Q: What is the target, and where does the binder sit?

A: It is human acyl-protein thioesterase 1, which removes fatty acyl groups from proteins. The site is mostly loops, mixing leucines and methionines with polar and acidic residues. The binding effects and structures described here come from prediction rather than measurement.

Q: Here is the target sequence: MCGNNMSTPLPAIVPAARKATAAVIFLHGLGDTGHGWAEAFAGIRSSHIKYICPHAPVRPVTLNMNVAMPSWFDIIGLSPDSQEDESGIKQAAENIKALIDQEVKNGIPSNRIILGGFSQGGALSLYTALTTQQKLAGVTALSCWLPLRASFPQGPIGGANRDISILQCHGDCDPLVPLMFGSLTVEKLKTLVNPANVTFKTYEGMMHSSCQQEMMDVKQFIDKLLPPID

And here is the starting 80-residue minibinder: RRDEFVGELKDGNVTQVIFMRYNKDGKVVRLQLQTFARDDNGDPLALLILTYELDPDIDIDVIKDLIKEAFEEFKERVLQ

Predicted starting complex, target first:
Amino acid sequence: MCGNNMSTPLPAIVPAARKATAAVIFLHGLGDTGHGWAEAFAGIRSSHIKYICPHAPVRPVTLNMNVAMPSWFDIIGLSPDSQEDESGIKQAAENIKALIDQEVKNGIPSNRIILGGFSQGGALSLYTALTTQQKLAGVTALSCWLPLRASFPQGPIGGANRDISILQCHGDCDPLVPLMFGSLTVEKLKTLVNPANVTFKTYEGMMHSSCQQEMMDVKQFIDKLLPPID
Amino acid sequence: RRDEFVGELKDGNVTQVIFMRYNKDGKVVRLQLQTFARDDNGDPLALLILTYELDPDIDIDVIKDLIKEAFEEFKERVLQ
């Protein structure tokens, strides 16, 4: 809901250098904004791709002792068996589907759109891609987990994204979202979508952050899936 | 440029991990503080992530104050 509340400015956008024929929508982590990620994508941009880094609304977060910070949905805990904010995750996913819809209306078909995110934003990107009826080009999921894991089937999902390409990336020194969360997520994703299209990359010494090699791997993934079309 | 790990502060079960990003002139333009407490099982008990986009001309003493205030305020809140 753009412009309706006191805390949500317009997305940070890295425009295409020419007519945009593809887009990346990238979702930041807890307590962050889209600005830092927009700067990162500016450094790896391709001329035909528009990069959209929206800002999460400021809201109380349970794990943050109910102090408000930018957050896509509530975080109650970060243990494997922690309770999850199901209604918040579903609402956030609907908001992201609306952003995809807006880009489609602006002339970029959904199958030329990659969703991505870091941490909480990566979790939201995975959930959205696996539950939307919009066919997407791919997902880049950084230092994150699959939320509402029990709500997914034991085998392949139905619908438009069963063959979606997914790049999952994770640091092996992450003190907040342990590497095992990333590896368990990849195991589950390989049962939900075509496993040949799920790639897992790890980065030695990386904490809950990103690195240059990760961004280069993300660039390669994006450029492969979203080549120029003229 | 990516955020670079600068260091950490520890006091009891509370840790603050500090990341900074520098512009081409070596000035700090972004500060991220990841502050958390763990229970006896090692699970997160509380978490605070603060991100600041900084004017390159900001006084370094202001940055030090932001780091210290976030750490001390977090410890106080965890005790509640």
């Amino acid at each position: 809901m753009c412009g309706n509340n006191m805390s949500t400015p317009l997305p940070a956008i890295v425009p295409a250098a020419r007519k945009a024929t593809a887009a990346v929508i990238f979702l930041h982590g807890l307590g962050d904004t889209g600005h830092g990620w927009a700067e990162a994508f500016a450094g790896i941009r391709s001329s035909h791709i528009k990069y959209i880094c929206p800002h999460a609304p400021v809201r109380p977060v349970t794990l943050n002792m109910n102090v408000a910070m930018p957050s896509w949905f509530d975080i109650i805990g970060l243990s494997p068996d922690s309770q999850e904010d199901e209604s918040g995750i579903k609402q956030a996913a609907e908001n992201i589907k609306a952003l995809i819809d807006q880009e489609v209306k602006n002339g970029i078909p959904s199958n030329r759109i990659i969703l991505g995110g870091f941490s909480q934003g990566g979790a939201l990107s995975l959930y959205t891609a696996l539950t939307t009826q919009q066919k997407l080009a791919g997902v880049t999921a950084l230092s994150c987990w699959l939320p509402l894991r029990a709500s997914f089937p034991q085998g392949p999902i139905g619908g438009a994204n069963r063959d979606i390409s997914i790049l999952q990336c994770h640091g092996d020194c992450d003190p907040l979202v342990p590497l095992m969360f990333g590896s368990l997520t990849v195991e589950k994703l390989k049962t939900l979508v075509n496993p040949a299209n799920v790639t897992f990359k790890t980065y030695e010494g990386m904490m809950h952050s990103s690195c240059q090699q990760e961004m280069m791997d993300v660039k390669q993934f994006i450029d492969k899936l979203l080549p120029p079309i003229d | 440029r990516r955020d670079e790990f600068v260091g950490e502060l520890k006091d009891g079960n509370v840790t603050q991990v500090i990341f900074m990003r520098y512009n081409k002139d070596g000035k700090v333009v972004r500060l991220q503080l990841q502050t958390f407490a763990r229970d006896d099982n090692g699970d997160p008990l509380a978490l605070l992530i603060l991100t600041y986009e900084l004017d390159p001309d900001i006084d370094i003493d202001v940055i030090k104050d932001l780091i210290k205030e976030a750490f001390e305020e977090f410890k106080e809140r965890v005790l509640q």

What do the binder substitutions R30Y, P44G and L47F do together?

A: This mutant is a poorer predicted binder, so the start remains the working design. Y30 gives up a salt bridge to target D32, and loop residue G44 loses proline's contact with target L78. F47 reaches target N64, I75 and L78 but leaves L176. No single substitution can be blamed.

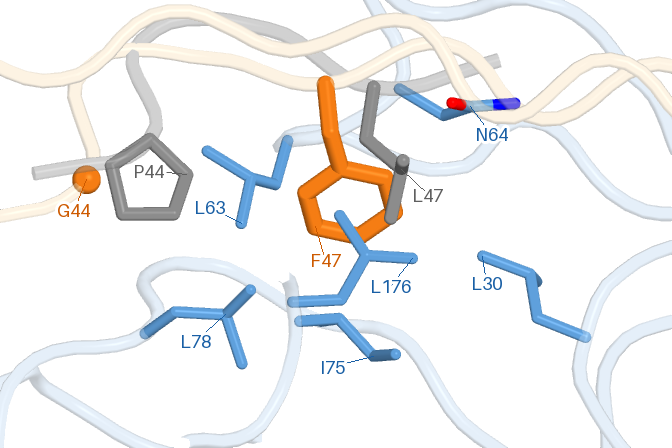
L47F and P44G near target L30, L63, L78 and L176, with old side chains gray, new ones orange and target residues blue. Dashes in these pictures mark polar contacts in a single prediction; the discussion ignores those that don't recur across predictions.

Q: What about I49Y, in strand 4?

A: It is computed to be strongly unfavorable and is dropped. Isoleucine rests against target L30 and G31. Tyrosine keeps L30 and gains a backbone hydrogen bond to target N64, but loses G31. The ring may be too bulky for this spot.

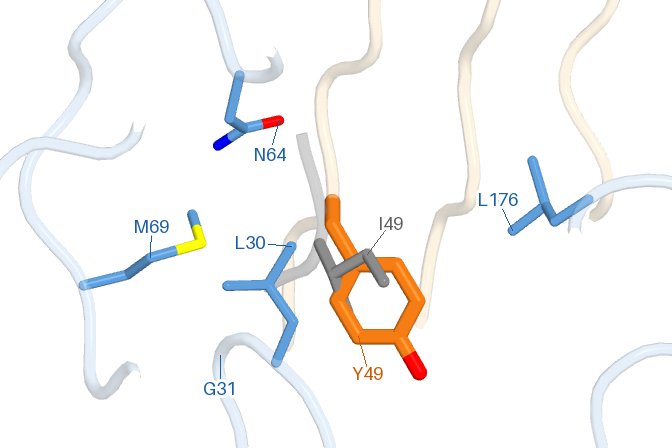
I49Y with target L30, G31 and N64.

Q: And F36L, in strand 3?

A: The result is a far poorer predicted binder, so F36 stays. Its ring covers target P175 and L176, whereas leucine only grazes P175. The binder shifts, and its F5 and V17 lose target M207, suggesting that the ring helps position this design.

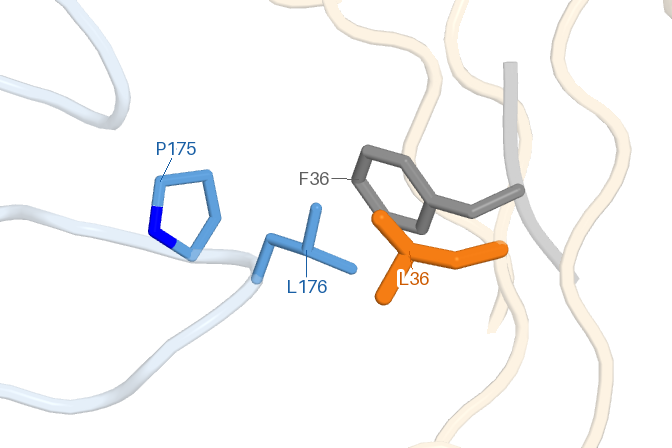
F36L with target P175 and L176.

Q: How do R1G, F5Y and V17Y fare?

A: They are computed to be favorable, and all enter the working design. Position 1 has no steady contact either way, and position 5 keeps target M207. In strand 2, Y17 spans target P175 and M207, where valine reached only M207. Broader coverage may help, though the substitutions are not separated.

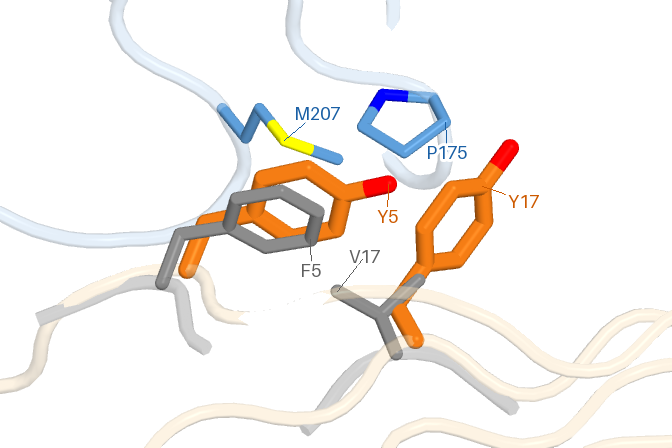
V17Y and F5Y with target P175 and M207.

Q: What does T35N do?

A: It is computed to be neutral and is not kept. Neither side chain at this strand 3 position steadily touches the target, which fits the outcome.

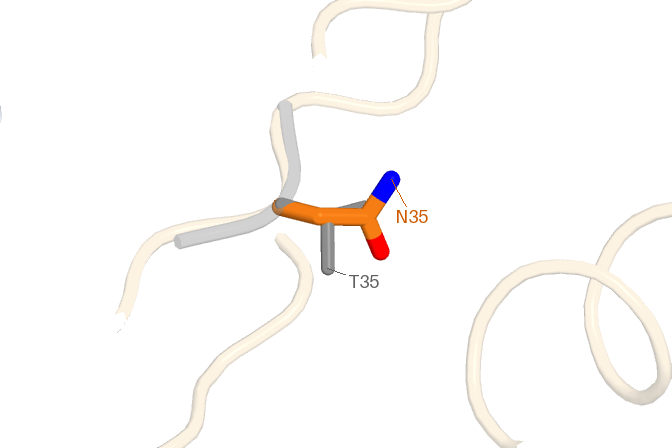
T35N, with no target residue near enough to show.

Q: What happens with Y17M?

A: Predicted binding is about the same, so tyrosine stays. Methionine keeps target P175 but lets go of M207. An aromatic ring seems unnecessary here.

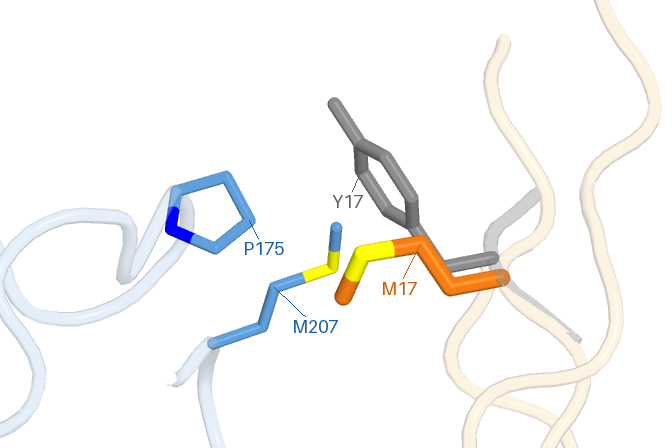
Y17M with target P175 and M207.

Q: And Y17F?

A: This is an equally good predicted binder, or nearly so, and is not adopted. Phenylalanine meets target P175 and M207 as tyrosine does, so the hydroxyl appears dispensable. All three larger side chains reach P175, unlike the starting valine.

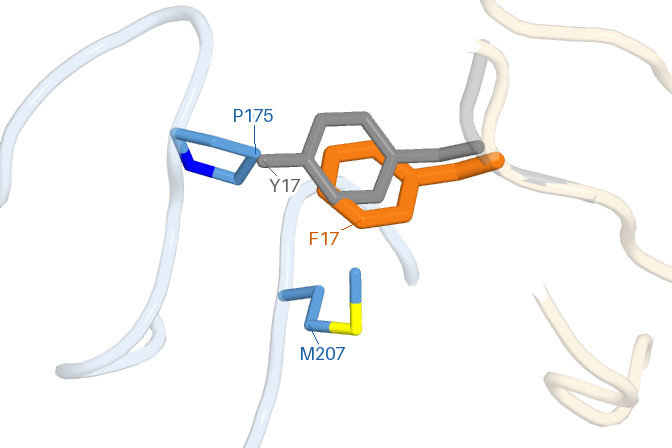
Y17F with target P175 and M207.

Q: What about D3S, in the N-terminal loop?

A: The computed effect is neutral, and D3 remains. Both residues merely brush target S209 and S210, so the charge probably contributes little.

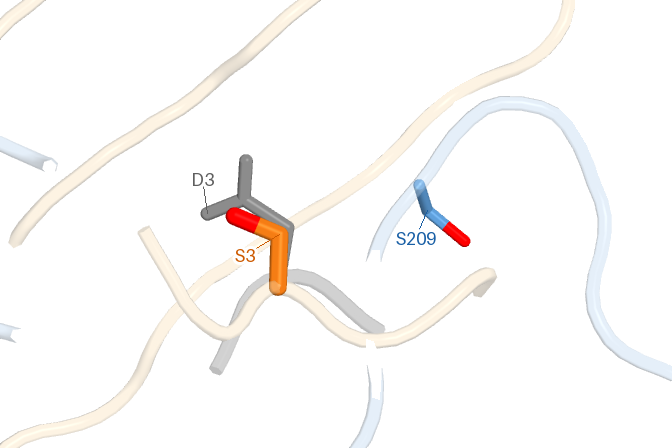
D3S beside target S209.

Q: How does L48Q, in strand 4, compare?

A: It gives a better predicted binder, which becomes the working design. Leucine only skims target N64 and M69, while glutamine settles against N64. Elsewhere, binder R21 gains a hydrogen bond to the backbone of target G36, and binder T51 meets target D32. A closer fit may explain the gain.

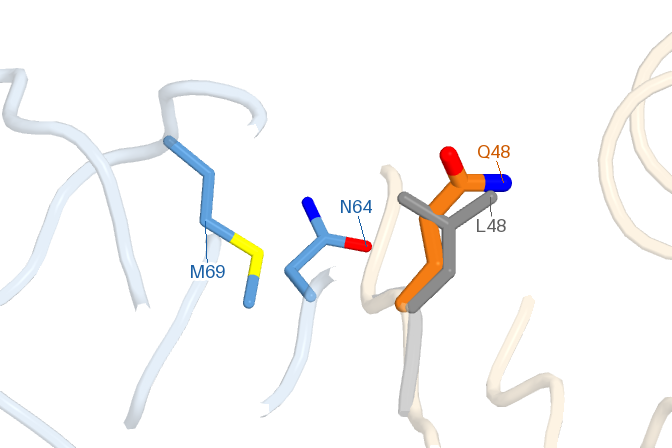
L48Q with target N64 and M69.

Q: What does F36L do in this background?

A: Here it is computed to be slightly favorable and is kept. Phenylalanine now lies against only target L176, and leucine lightly touches P175 and L176. Binder Y17 and Q34 pick up contact with L176. Y17, absent when this substitution was so costly, may cover for the missing ring, though the contacts do not clearly explain a gain.

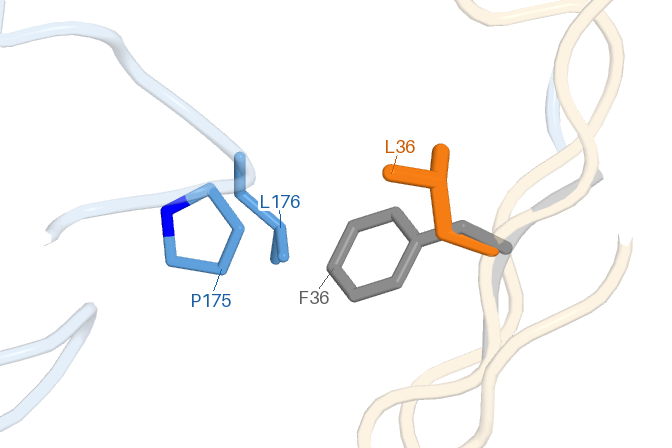
F36L with target P175 and L176.

Q: What about R2S, D43N and Q48M together?

A: The mutant is a comparable predicted binder and is set aside. S2 retains the hydrogen bond to target S210 and trades target M215 for C211. N43 hydrogen-bonds to target S79, which aspartate only grazed. M48 still contacts target N64, hinting that fit matters more there than an amide, although effects could cancel.

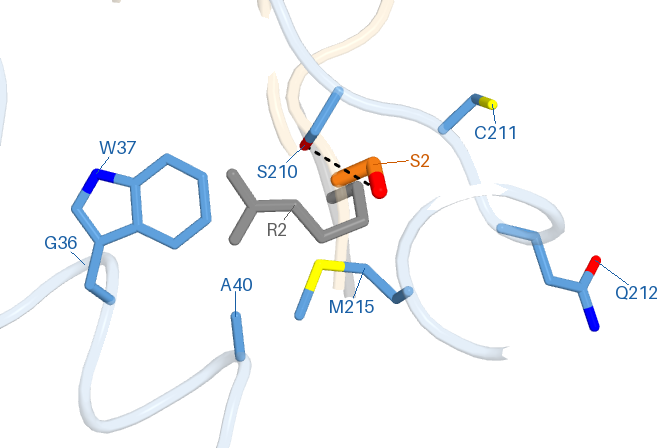
R2S with target S210, C211 and M215.

Q: And R21L, in strand 2?

A: It is computed to be roughly neutral, so R21 stays. Leucine loses the salt bridge to target E39 and the hydrogen bond to target G36, and binder R30 loses its bridge to target D32. Binder R2 and R30 take up contacts with G36, perhaps compensating.

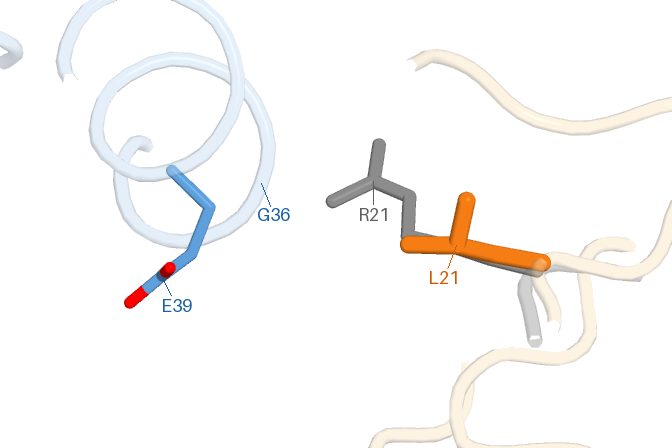
R21L with target G36 and E39.

Q: What comes of Y5M, R21H and R38V?

A: Predicted binding hardly changes, and none is carried forward. M5 keeps target M207, H21 replaces the salt bridge to target E39 with a hydrogen bond, and V38 loses a hydrogen bond to the backbone of target P175. Binder R2 replaces R30 in pairing with target D32, so these polar contacts appear adaptable.

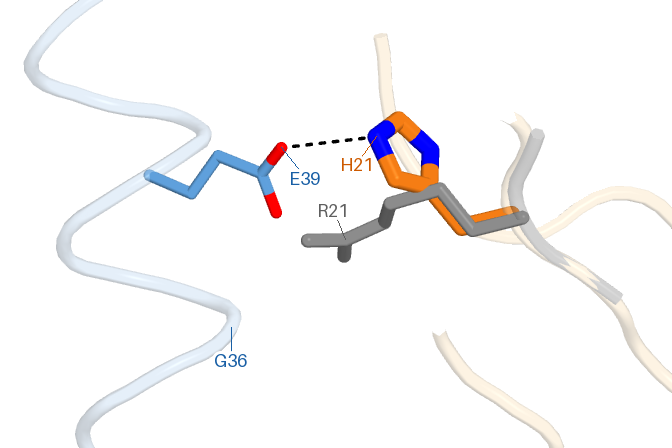
R21H with target G36 and E39.

Q: How about R2V?

A: That makes a slightly better predicted binder and the new working design. Arginine hydrogen-bonds to target S210 and touches M215; valine nestles against S210 and C211. Compact nonpolar packing may suit this loop. Serine also reached C211 without a gain, but alongside other substitutions.

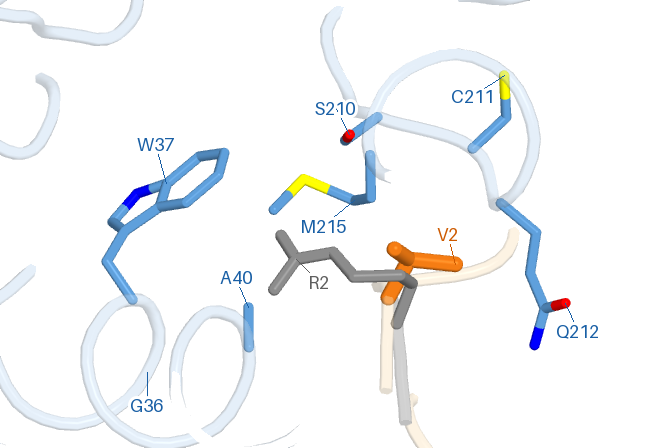
R2V with target S210, C211 and M215.

Q: What does F74I do in the binder's helix?

A: It is computed to be neutral and is left out. Isoleucine touches target M65 as phenylalanine does, although binder V78 loses that contact. A ring seems optional here.

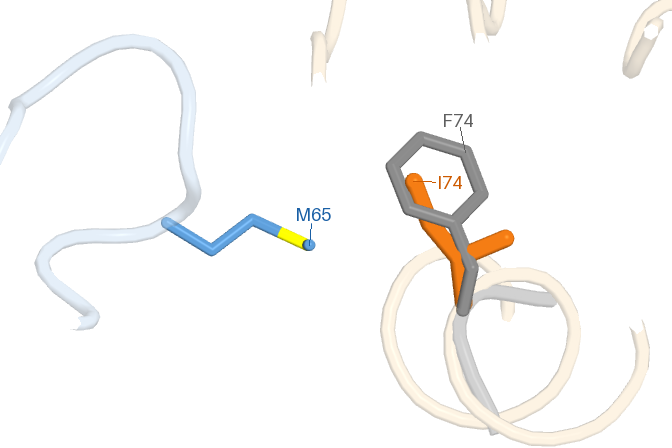
F74I beside target M65.

Q: And D43K?

A: The mutant is neither a better nor a poorer predicted binder, so D43 remains. In the current design this loop aspartate hydrogen-bonds to target S79, while lysine scarcely reaches it. Tolerance of the charge reversal suggests a minor contact.

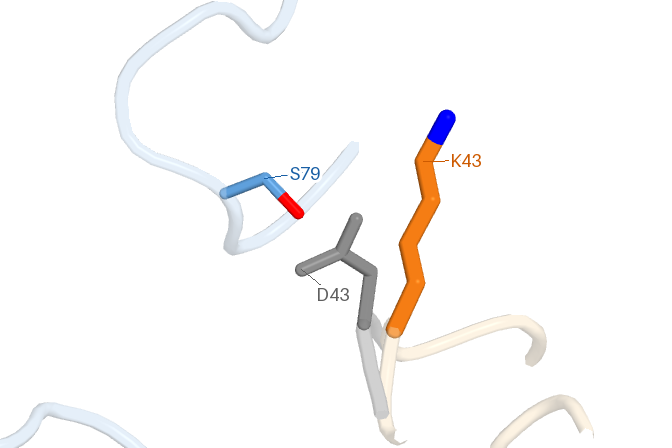
D43K beside target S79.

Q: What about V28I, V62E and R77M?

A: Together they are computed to be neutral and are not kept. Loop position 28 and helix position 62 have no steady target contact before or after. Helix residue M77 keeps target M65 but loses V67, apparently at little cost.

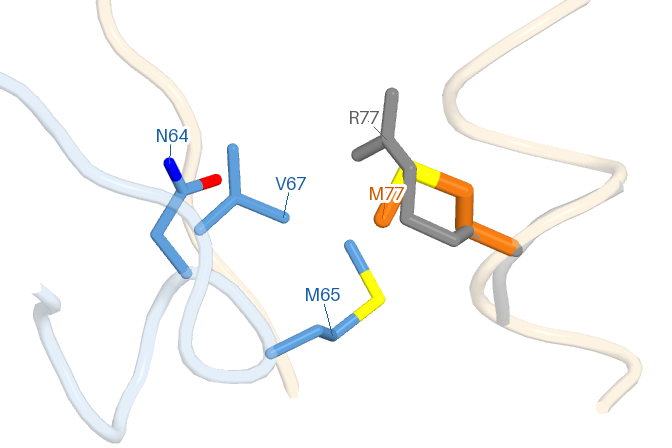
R77M with target N64, M65 and V67.

Q: Which design is best overall?

A: The one carrying R1G, R2V, F5Y, V17Y, F36L and L48Q, a far better predicted binder than the start. Its sequence is: GVDEYVGELKDGNVTQYIFMRYNKDGKVVRLQLQTLARDDNGDPLALQILTYELDPDIDIDVIKDLIKEAFEEFKERVLQ

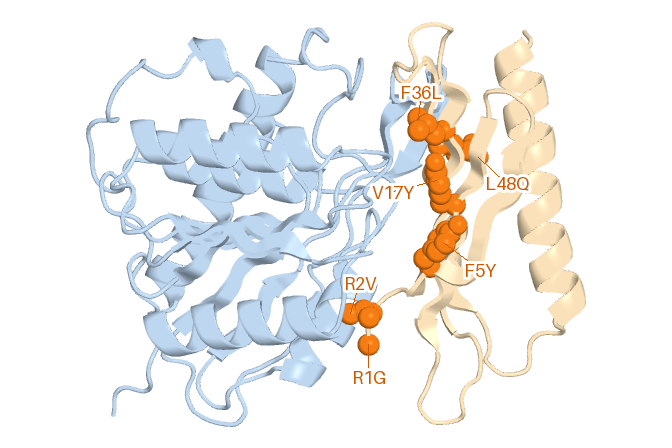
The final complex, with the target pale blue, the binder pale orange and side chains that differ from the start as orange spheres.

Q: What does this target want from a binder?

A: The predictions favor strands that cover its hydrophobic loops. Binder positions 5, 17 and 19 gather around target M207, and a large side chain at 17, whether tyrosine, phenylalanine or methionine, also reaches target P175. In strand 4, L47 pairs with the backbone of target L63, I49 fits against target L30 and G31, and glutamine, or possibly methionine, at 48 meets target N64. Valine is slightly preferred to arginine at binder position 2, and either phenylalanine or isoleucine at 74 can cover target M65.

They argue against tyrosine at 49, the combination of R30Y, P44G and L47F, and shrinking F36 before its neighbors can cover that patch. The polar contacts of binder positions 21, 38 and 43 look more replaceable, so the predictions favor attending to close packing before salt bridges.